Client: My target is a Bacteroidota protein, the coenzyme Q-binding protein COQ10 START domain-containing protein, or possibly one domain of it: MTKFESRIGKLNTSEEKAFSFLSDFRNFSRFIPPDKINEWEASAEQCKFTVEGVGKVGLKIIEKEPNKLVKITGDSTAGLEFFFWIQIKEIEQKDTRVKLTIKADLNPMMKMVAAKPLKSFVNMMVDKIEKYSFD

The starting minibinder is: QRYRSERKQYRFLKIIITLNGELLADDDDDEEDEEEREREEAELREARRILERMMRTFLRRAREAQ

Computed backbone of the complex, before any changes:
Amino acid sequence: MTKFESRIGKLNTSEEKAFSFLSDFRNFSRFIPPDKINEWEASAEQCKFTVEGVGKVGLKIIEKEPNKLVKITGDSTAGLEFFFWIQIKEIEQKDTRVKLTIKADLNPMMKMVAAKPLKSFVNMMVDKIEKYSFD
Amino acid sequence: QRYRSERKQYRFLKIIITLNGELLADDDDDEEDEEEREREEAELREARRILERMMRTFLRRAREAQ
């Protein structure tokens, strides 16, 4: 499988607050611009939405390691096996680092096309998370 | 078979490219380097062009296999 990692993000909060926020899909709706993304439904561990021109997409949390890891994959509507990780580590009081990883089953031709979009996606997600005020 | 796997991969990448476009367009209050932003937009357009070309080739080959 093909793997892409984000830059390391810096959050001015504890790993507990970061984990609590990042392990709940209801918190991610704030990062979704409404123009092409419709019908957002979320619980803490599952979400579904419709991407204009593509169709329904569903995501679910499949693994959590308290304050350290959230692992996400697609439900049956995704069609492709992929995984998305959020890794969290507090290195000093209220100085928490986060890294996002996406891993997908892509053939060599697709991998070449996907490299920059996937890298950009995980980096933009880190940008959005860093801008969130955890207080 | 091979074509079904490629179709699923196209769908996945189209989702990612769509999300990137929405995230990038929504980022109008940042203090990021404008040159870096323009570079990211250009890379996304190129990836979309390549993906669309691959999809057209896939559809042509699928038709010829009949």

Consultant: Every structure and binding change here is computed, reflecting how a model rates each variant's interface, and none is measured.

Client: What happens if the binder takes Leu13 to Ile, Ile15 to Ala and Ala47 to Leu?

Consultant: This variant is predicted to improve binding and becomes the reference. Ile13 keeps the target's Met110 and Ala114 and adds Leu106. Ala15 retains target Val54 but loses Val57, while Leu47, on the binder's second helix, rests against target Pro117, which alanine only grazed. Better nonpolar fit may explain the gain, though no single mutation can claim it.

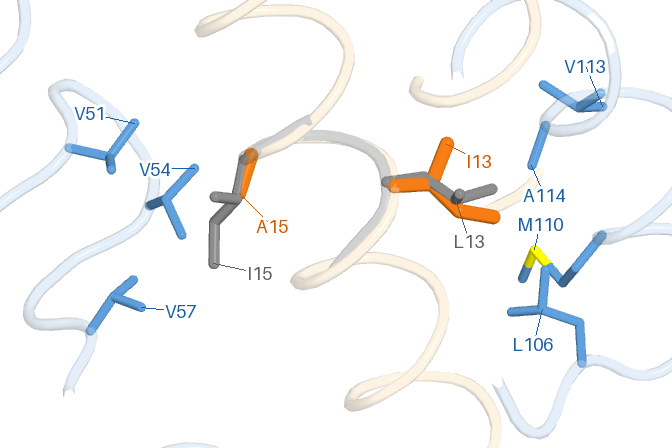
Leu13 to Ile and Ile15 to Ala near target Val54, Val57, Leu106, Met110 and Ala114, with old side chains gray, new ones orange and target residues blue. Each close-up shows one of several predicted models, with close polar atoms joined by dashes; a bond that most other predictions lack is treated as absent in the text.

Client: What about Ile16 to Glu?

Consultant: That is predicted to impair binding severely, leaving no reliable bound arrangement. Ile16, on the first helix, lies against the target's Pro117, Leu118 and Phe121. A carboxylate there would probably give up its water without finding a compensating partner.

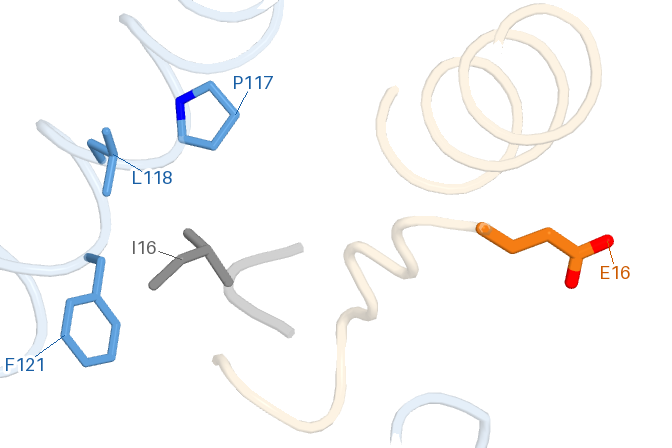
Ile16 to Glu, overlaid on the reference pose, with target Pro117, Leu118 and Phe121.

Client: And Tyr10 to His, Arg11 to Met, Ile17 to Val and Leu24 to Phe?

Consultant: Together they are predicted to impair binding greatly, and the model cannot place the binder with confidence. In the reference, Arg11 lies against target Val54 and hydrogen-bonds to the Lys56 backbone, a bond methionine's side chain cannot supply. Ile17 and Leu24 meet target Pro117 and Met124 respectively, so their replacements could also matter. Tyr10 has little contact to lose.

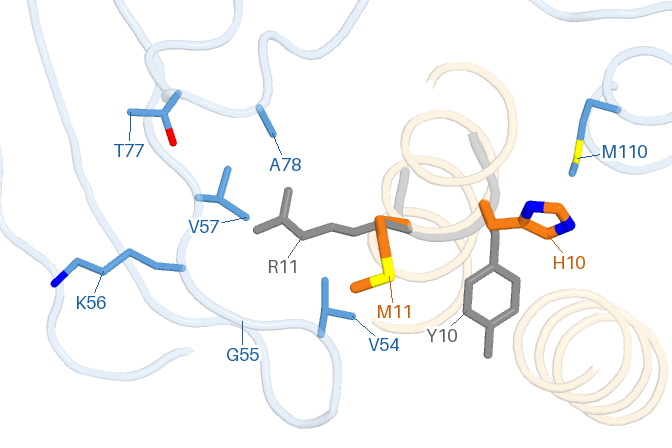
Arg11 to Met and Tyr10 to His, with target Val54, Lys56 and Met110.

Client: How do Phe12 to Val, Glu22 to Val and Leu47 to Asn fare?

Consultant: They are predicted to impair binding. Phe12 occupies a hydrophobic pocket formed by the target's Leu80, Phe82, Ala104 and Leu118, and the shorter valine reaches only Leu80 and Phe82. Val22 loses glutamate's hydrogen bonds to the backbone of target Asp35 and Lys36, and Asn47 brings a polar group against target Pro117. Any of these could contribute.

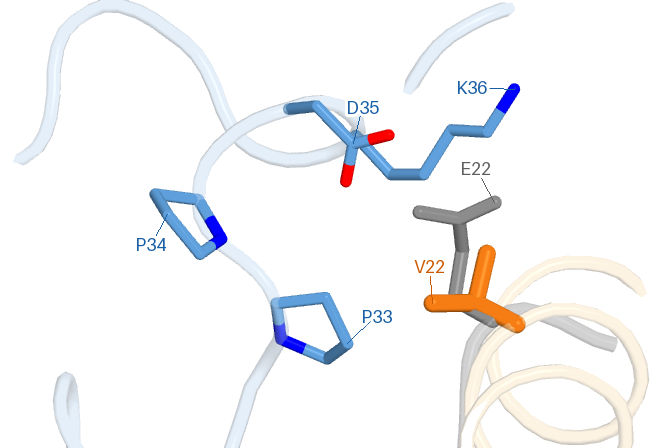
Glu22 to Val beside target Pro33, Asp35 and Lys36.

Client: Suppose we combine Phe12 to Thr, Lys14 to Arg, Leu19 to Met and Asn20 to Asp.

Consultant: The combination is predicted to impair binding sharply, with no trustworthy complex. Threonine is small and polar for Phe12's pocket, and aspartate puts a charge where Asn20 meets target Phe121 and Met124. Those seem likelier causes than the milder swaps at Lys14, by target Gly53, and Leu19, by target Ile37.

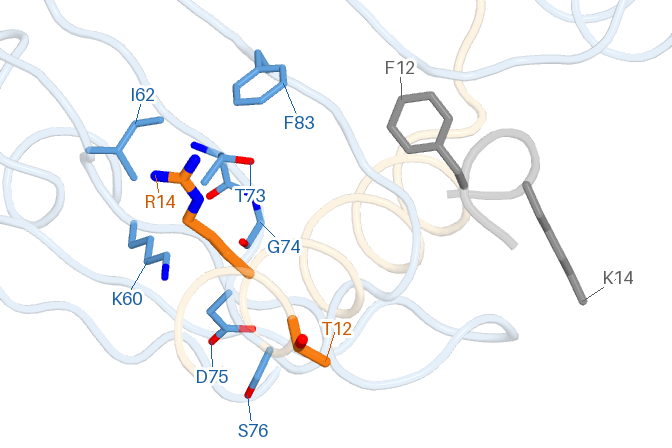
Phe12 to Thr and Lys14 to Arg, overlaid on the reference pose, with target residues including Lys60, Ile62, Asp75 and Phe83.

Client: What of Asp29 to Tyr, Glu43 to Ser and Leu51 to Ala?

Consultant: This set is predicted to impair binding. Ser43 gives up the second helix's salt bridge to target Lys116, a plausible cause. Ala51 also shrinks a side chain that brushed target Met110, while loop position 29 makes no lasting contact either way.

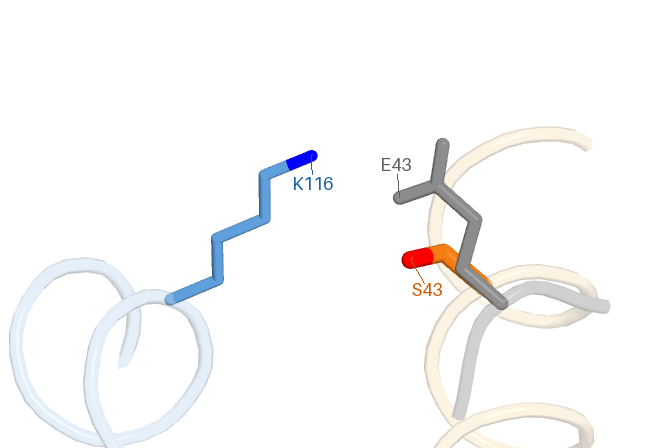
Glu43 to Ser, with target Lys116.

Client: And Arg11 to Glu, Phe12 to Asp, Asp28 to Arg and Asp29 to Glu?

Consultant: These are predicted to impair binding heavily, and no dependable pose emerges. Aspartate would carry a charge into Phe12's hydrophobic pocket, and glutamate lacks arginine's ability to donate hydrogen bonds to the target backbone. Positions 28 and 29 have little contact, so they are weaker suspects.

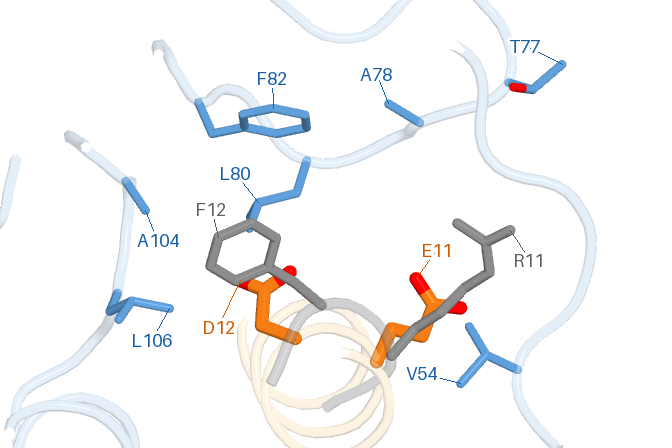
Phe12 to Asp and Arg11 to Glu, overlaid on the reference pose, with target Val54, Leu80, Phe82 and Ala104.

Client: What does Leu19 to Ile do alone?

Consultant: It is predicted to leave binding about the same, so the reference stays. Both side chains contact the target's Ile37 and Phe121, a patch that apparently accepts either branching pattern.

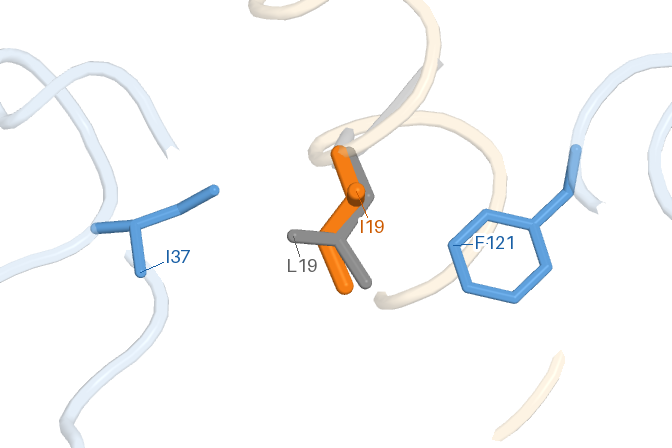
Leu19 to Ile, with target Ile37 and Phe121.

Client: And Phe12 to Leu?

Consultant: Predicted binding hardly changes, and the mutation is not kept. Leucine retains only target Phe82 from the pocket. New hydrogen bonds, from binder Glu6 to target Asn107 and binder Gln9 to the target's Asp105 backbone, may offset the loss.

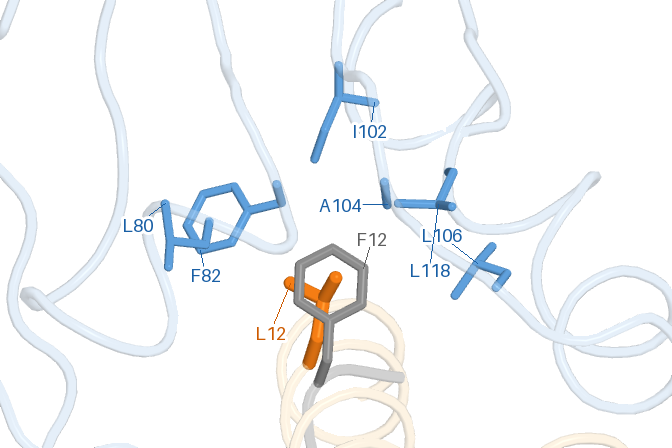
Phe12 to Leu among target Leu80, Phe82, Ala104 and Leu118.

Client: How about Asn20 to Val?

Consultant: Valine is predicted to improve binding, making this variant the new reference. It gives up asparagine's hydrogen bond to the target's Pro117 backbone and its contact with Met124, but stays against Phe121. Meanwhile, binder Phe12 reaches target Ile102 and binder Leu47 gains target Val113. A nonpolar group probably suits this surface better than an amide, even a hydrogen-bonded one.

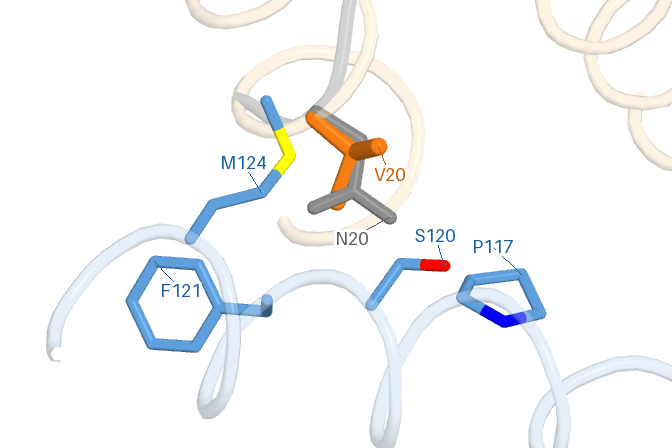
Asn20 to Val, with target Pro117, Phe121 and Met124.

Client: What about Leu23 to Met?

Consultant: No real change in binding is predicted, so leucine stays. The longer methionine keeps the target's Pro33, Phe121 and Met124 and adds Met125 and Lys128. Touching more of the target does not necessarily help.

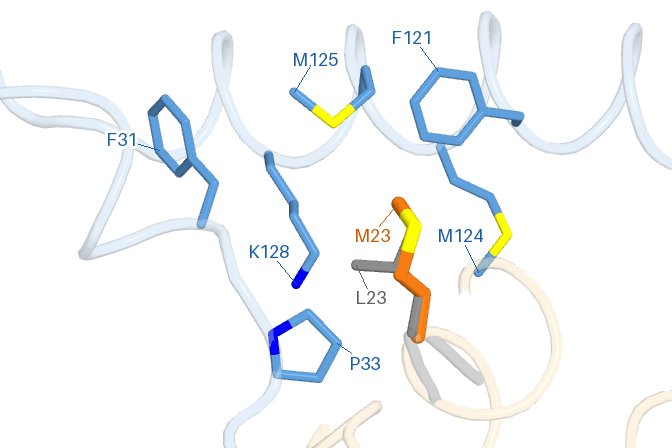
Leu23 to Met, with target Pro33, Phe121, Met124, Met125 and Lys128.

Client: What does Phe12 to Leu do with Val20 in place?

Consultant: Here it is predicted to impair binding. Leucine again holds only target Phe82, whereas phenylalanine now spans the pocket as far as Ile102. The earlier compensating hydrogen bonds are not gained, and binder Lys8 loses target Gly79 and Leu80. Tolerance for leucine seems to depend on the rest of the binder.

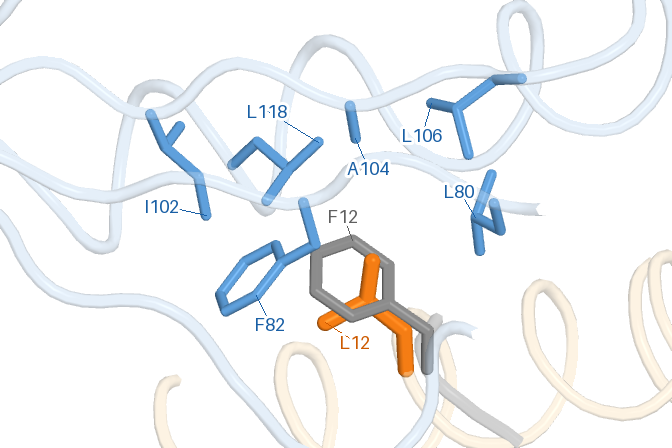
Phe12 to Leu, with target Leu80, Phe82, Ile102, Ala104 and Leu118.

Client: Consider Glu6 to Val, Leu19 to Ile, Glu22 to Ala and Met54 to Ile.

Consultant: This variant is predicted to improve binding and takes over as the reference. Ala22 sacrifices glutamate's backbone hydrogen bonds but removes a negative charge beside target Asp35, while still touching Pro33 and Lys36. Ile19 adds target Val51, Ile54 keeps target Met109 and Met110 but loses Val113, and position 6 remains peripheral. Relief of repulsion is plausible but not isolated, and Ile19 alone made no difference earlier.

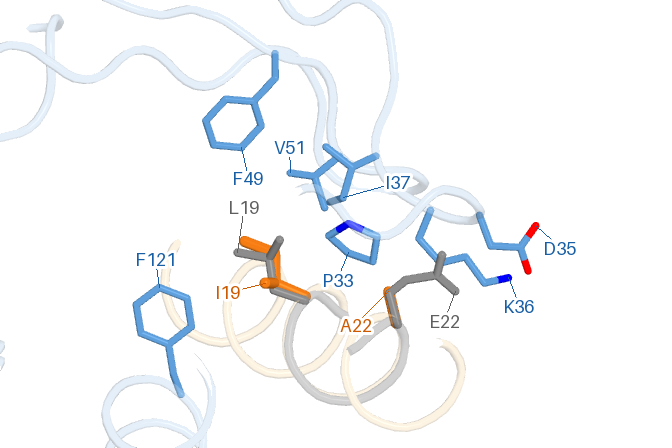
Glu22 to Ala and Leu19 to Ile, with target Pro33, Asp35, Lys36, Ile37, Val51 and Phe121.

Client: And Leu23 to Met, Glu31 to Gly and Arg61 to Ala?

Consultant: Binding is predicted to stay level, and so the reference stands. Met23 adds target Phe121 and Met125 to leucine's contacts. Positions 31 and 61 have no stable contact before or after.

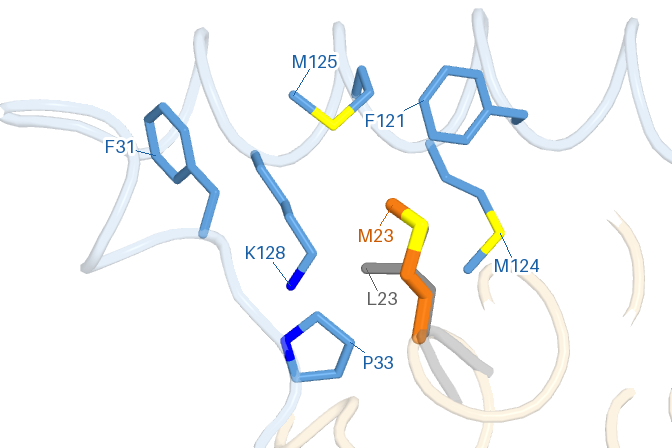
Leu23 to Met near target Phe121, Met124 and Met125.

Client: What about Lys8 to Leu, Gln9 to Arg, Ile50 to Val and Leu51 to Lys?

Consultant: They are predicted to impair binding drastically, leaving the binder's placement uncertain. Gln9 lies against the target's Leu106 and Met110 and hydrogen-bonds to the Asn107 backbone, and Leu51 also touches Met110. Putting positive charges at both sites may spoil that nonpolar patch. Lys8's contacts with target Ala78, Gly79 and Leu80 are also at stake, while Ile50 only skims the target.

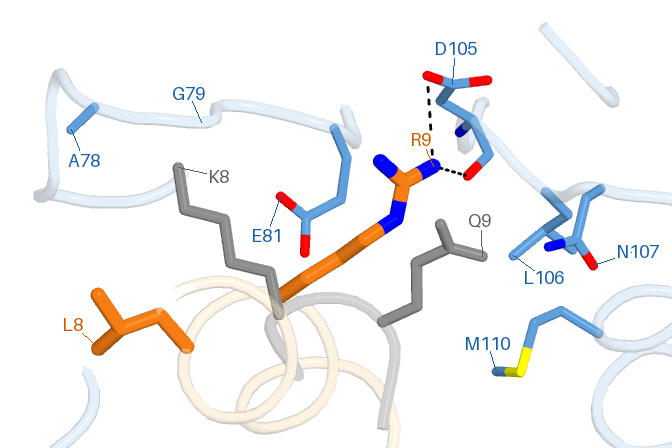
Gln9 to Arg and Lys8 to Leu, with target Ala78, Gly79, Leu106, Asn107 and Met110.

Client: And Leu23 to Met by itself on this reference?

Consultant: It is predicted to have essentially no effect on binding. Methionine again picks up target Phe121 and Met125, perhaps paying for them with its greater flexibility. Leucine remains.

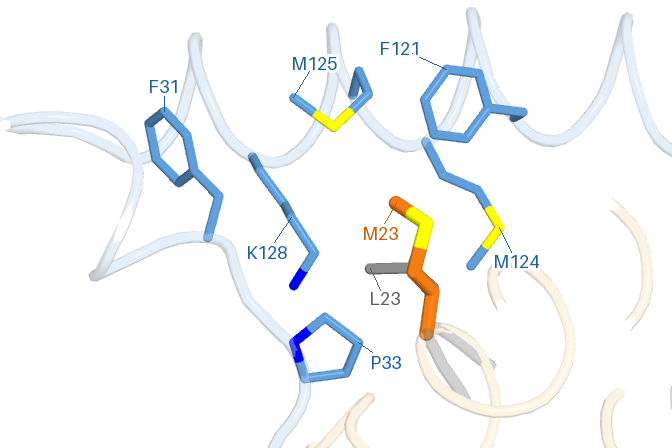
Leu23 to Met, with target Pro33, Phe121, Met125 and Lys128.

Client: What if it comes with Val6 to Thr, Arg7 to Val and Lys8 to Asn?

Consultant: The predicted binding is again about equal, so none is adopted. Asn8 trades contact with target Ala78 for a hydrogen bond to the Gly79 backbone, and Met23 behaves as before. Positions 6 and 7 engage little or not at all, which may explain their tolerance.

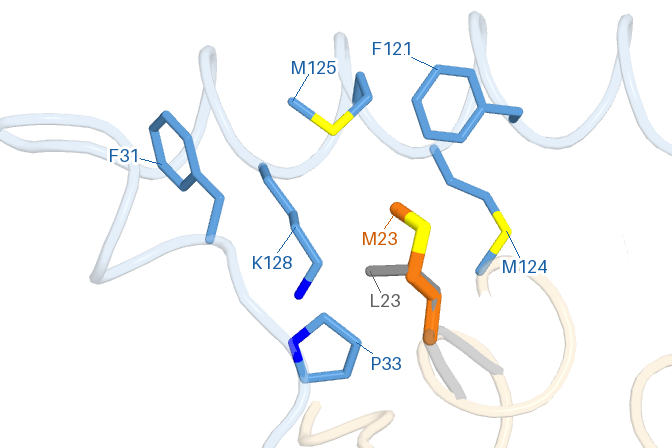
Leu23 to Met among target Phe121, Met124, Met125 and Lys128.

Client: How do Lys8 to Asn, Asp26 to Arg and Glu41 to Leu compare?

Consultant: They are predicted to leave binding much as it is, and the reference holds. Arg26 loses aspartate's salt bridge with target Lys128 but hydrogen-bonds to the Ile32 backbone and stays against Pro33 and Pro34, possibly an even exchange. Asn8 keeps only target Leu80, and position 41 has no steady partner.

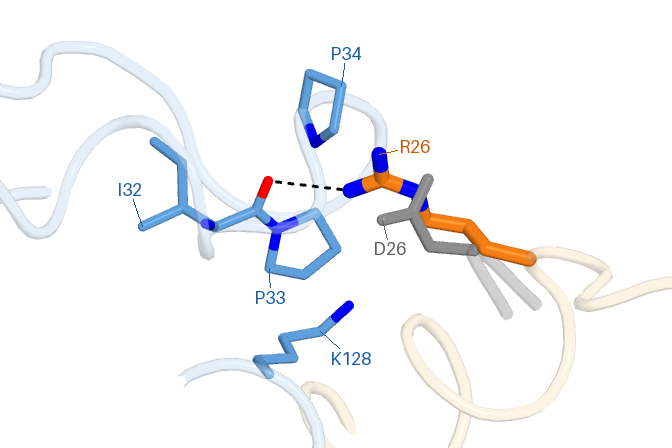
Asp26 to Arg, with target Ile32, Pro33, Pro34 and Lys128.

Client: And Arg11 to Ile, Ala22 to Arg, Leu51 to Lys and Ile54 to Tyr?

Consultant: That set is predicted to impair binding profoundly, with no credible docked structure. Ile11 cannot make arginine's side-chain hydrogen bond, and Arg22 brings bulk and positive charge beside target Lys36. Lys51 and Tyr54 alter the nonpolar face covering target Met109 and Met110. The blame cannot be divided among them.

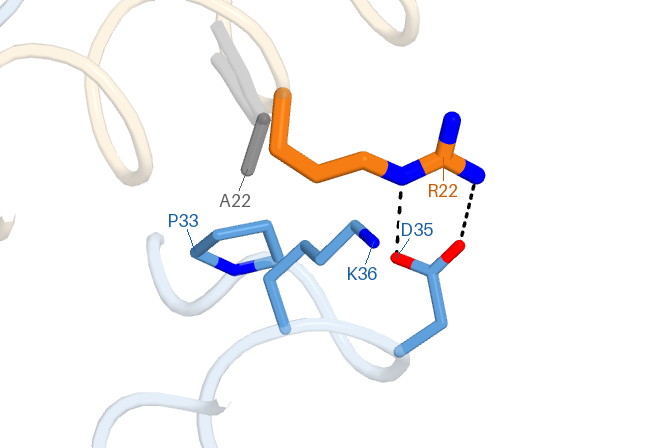
Ala22 to Arg beside target Pro33, Asp35 and Lys36.

Client: Which design comes out best overall?

Consultant: The current reference, predicted to bind far better than the start and with a confidently modelled interface. It carries Glu6 to Val, Leu13 to Ile, Ile15 to Ala, Leu19 to Ile, Asn20 to Val, Glu22 to Ala, Ala47 to Leu and Met54 to Ile.

Its sequence is: QRYRSVRKQYRFIKAIITIVGALLADDDDDEEDEEEREREEAELRELRRILERIMRTFLRRAREAQ

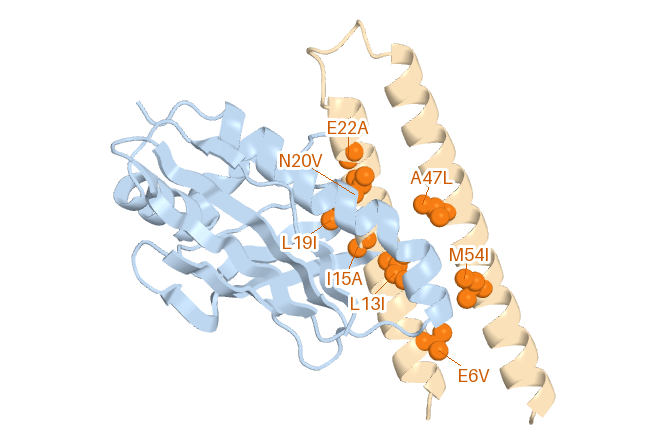
The whole final complex, with the target pale blue, the binder pale orange and side chains that differ from the start as orange spheres.

Client: So what does this target want from a binder?

Consultant: The predictions favor a hydrophobic face along the first helix. That means Phe12 in the target's Leu80 and Phe82 pocket, Ile13 by target Met110, Ile16 against target Pro117 and Leu118, and Val20 on target Phe121. Leucine or isoleucine serves at 19, and leucine or methionine at 23. Single mutations support the choices at 12, 16 and 20 most directly.

Evidence from combined mutations also favors a small, uncharged residue at 22 and nonpolar side chains at 47, 51 and 54, facing the target's Met109 to Pro117 stretch. It supports keeping Gln9 and Arg11 for their hydrogen bonds to the target backbone, and Glu43 for its salt bridge to target Lys116.

The predictions argue against charge at 16, and more tentatively against small or polar residues at 12, lysine at 51 and replacing Arg11.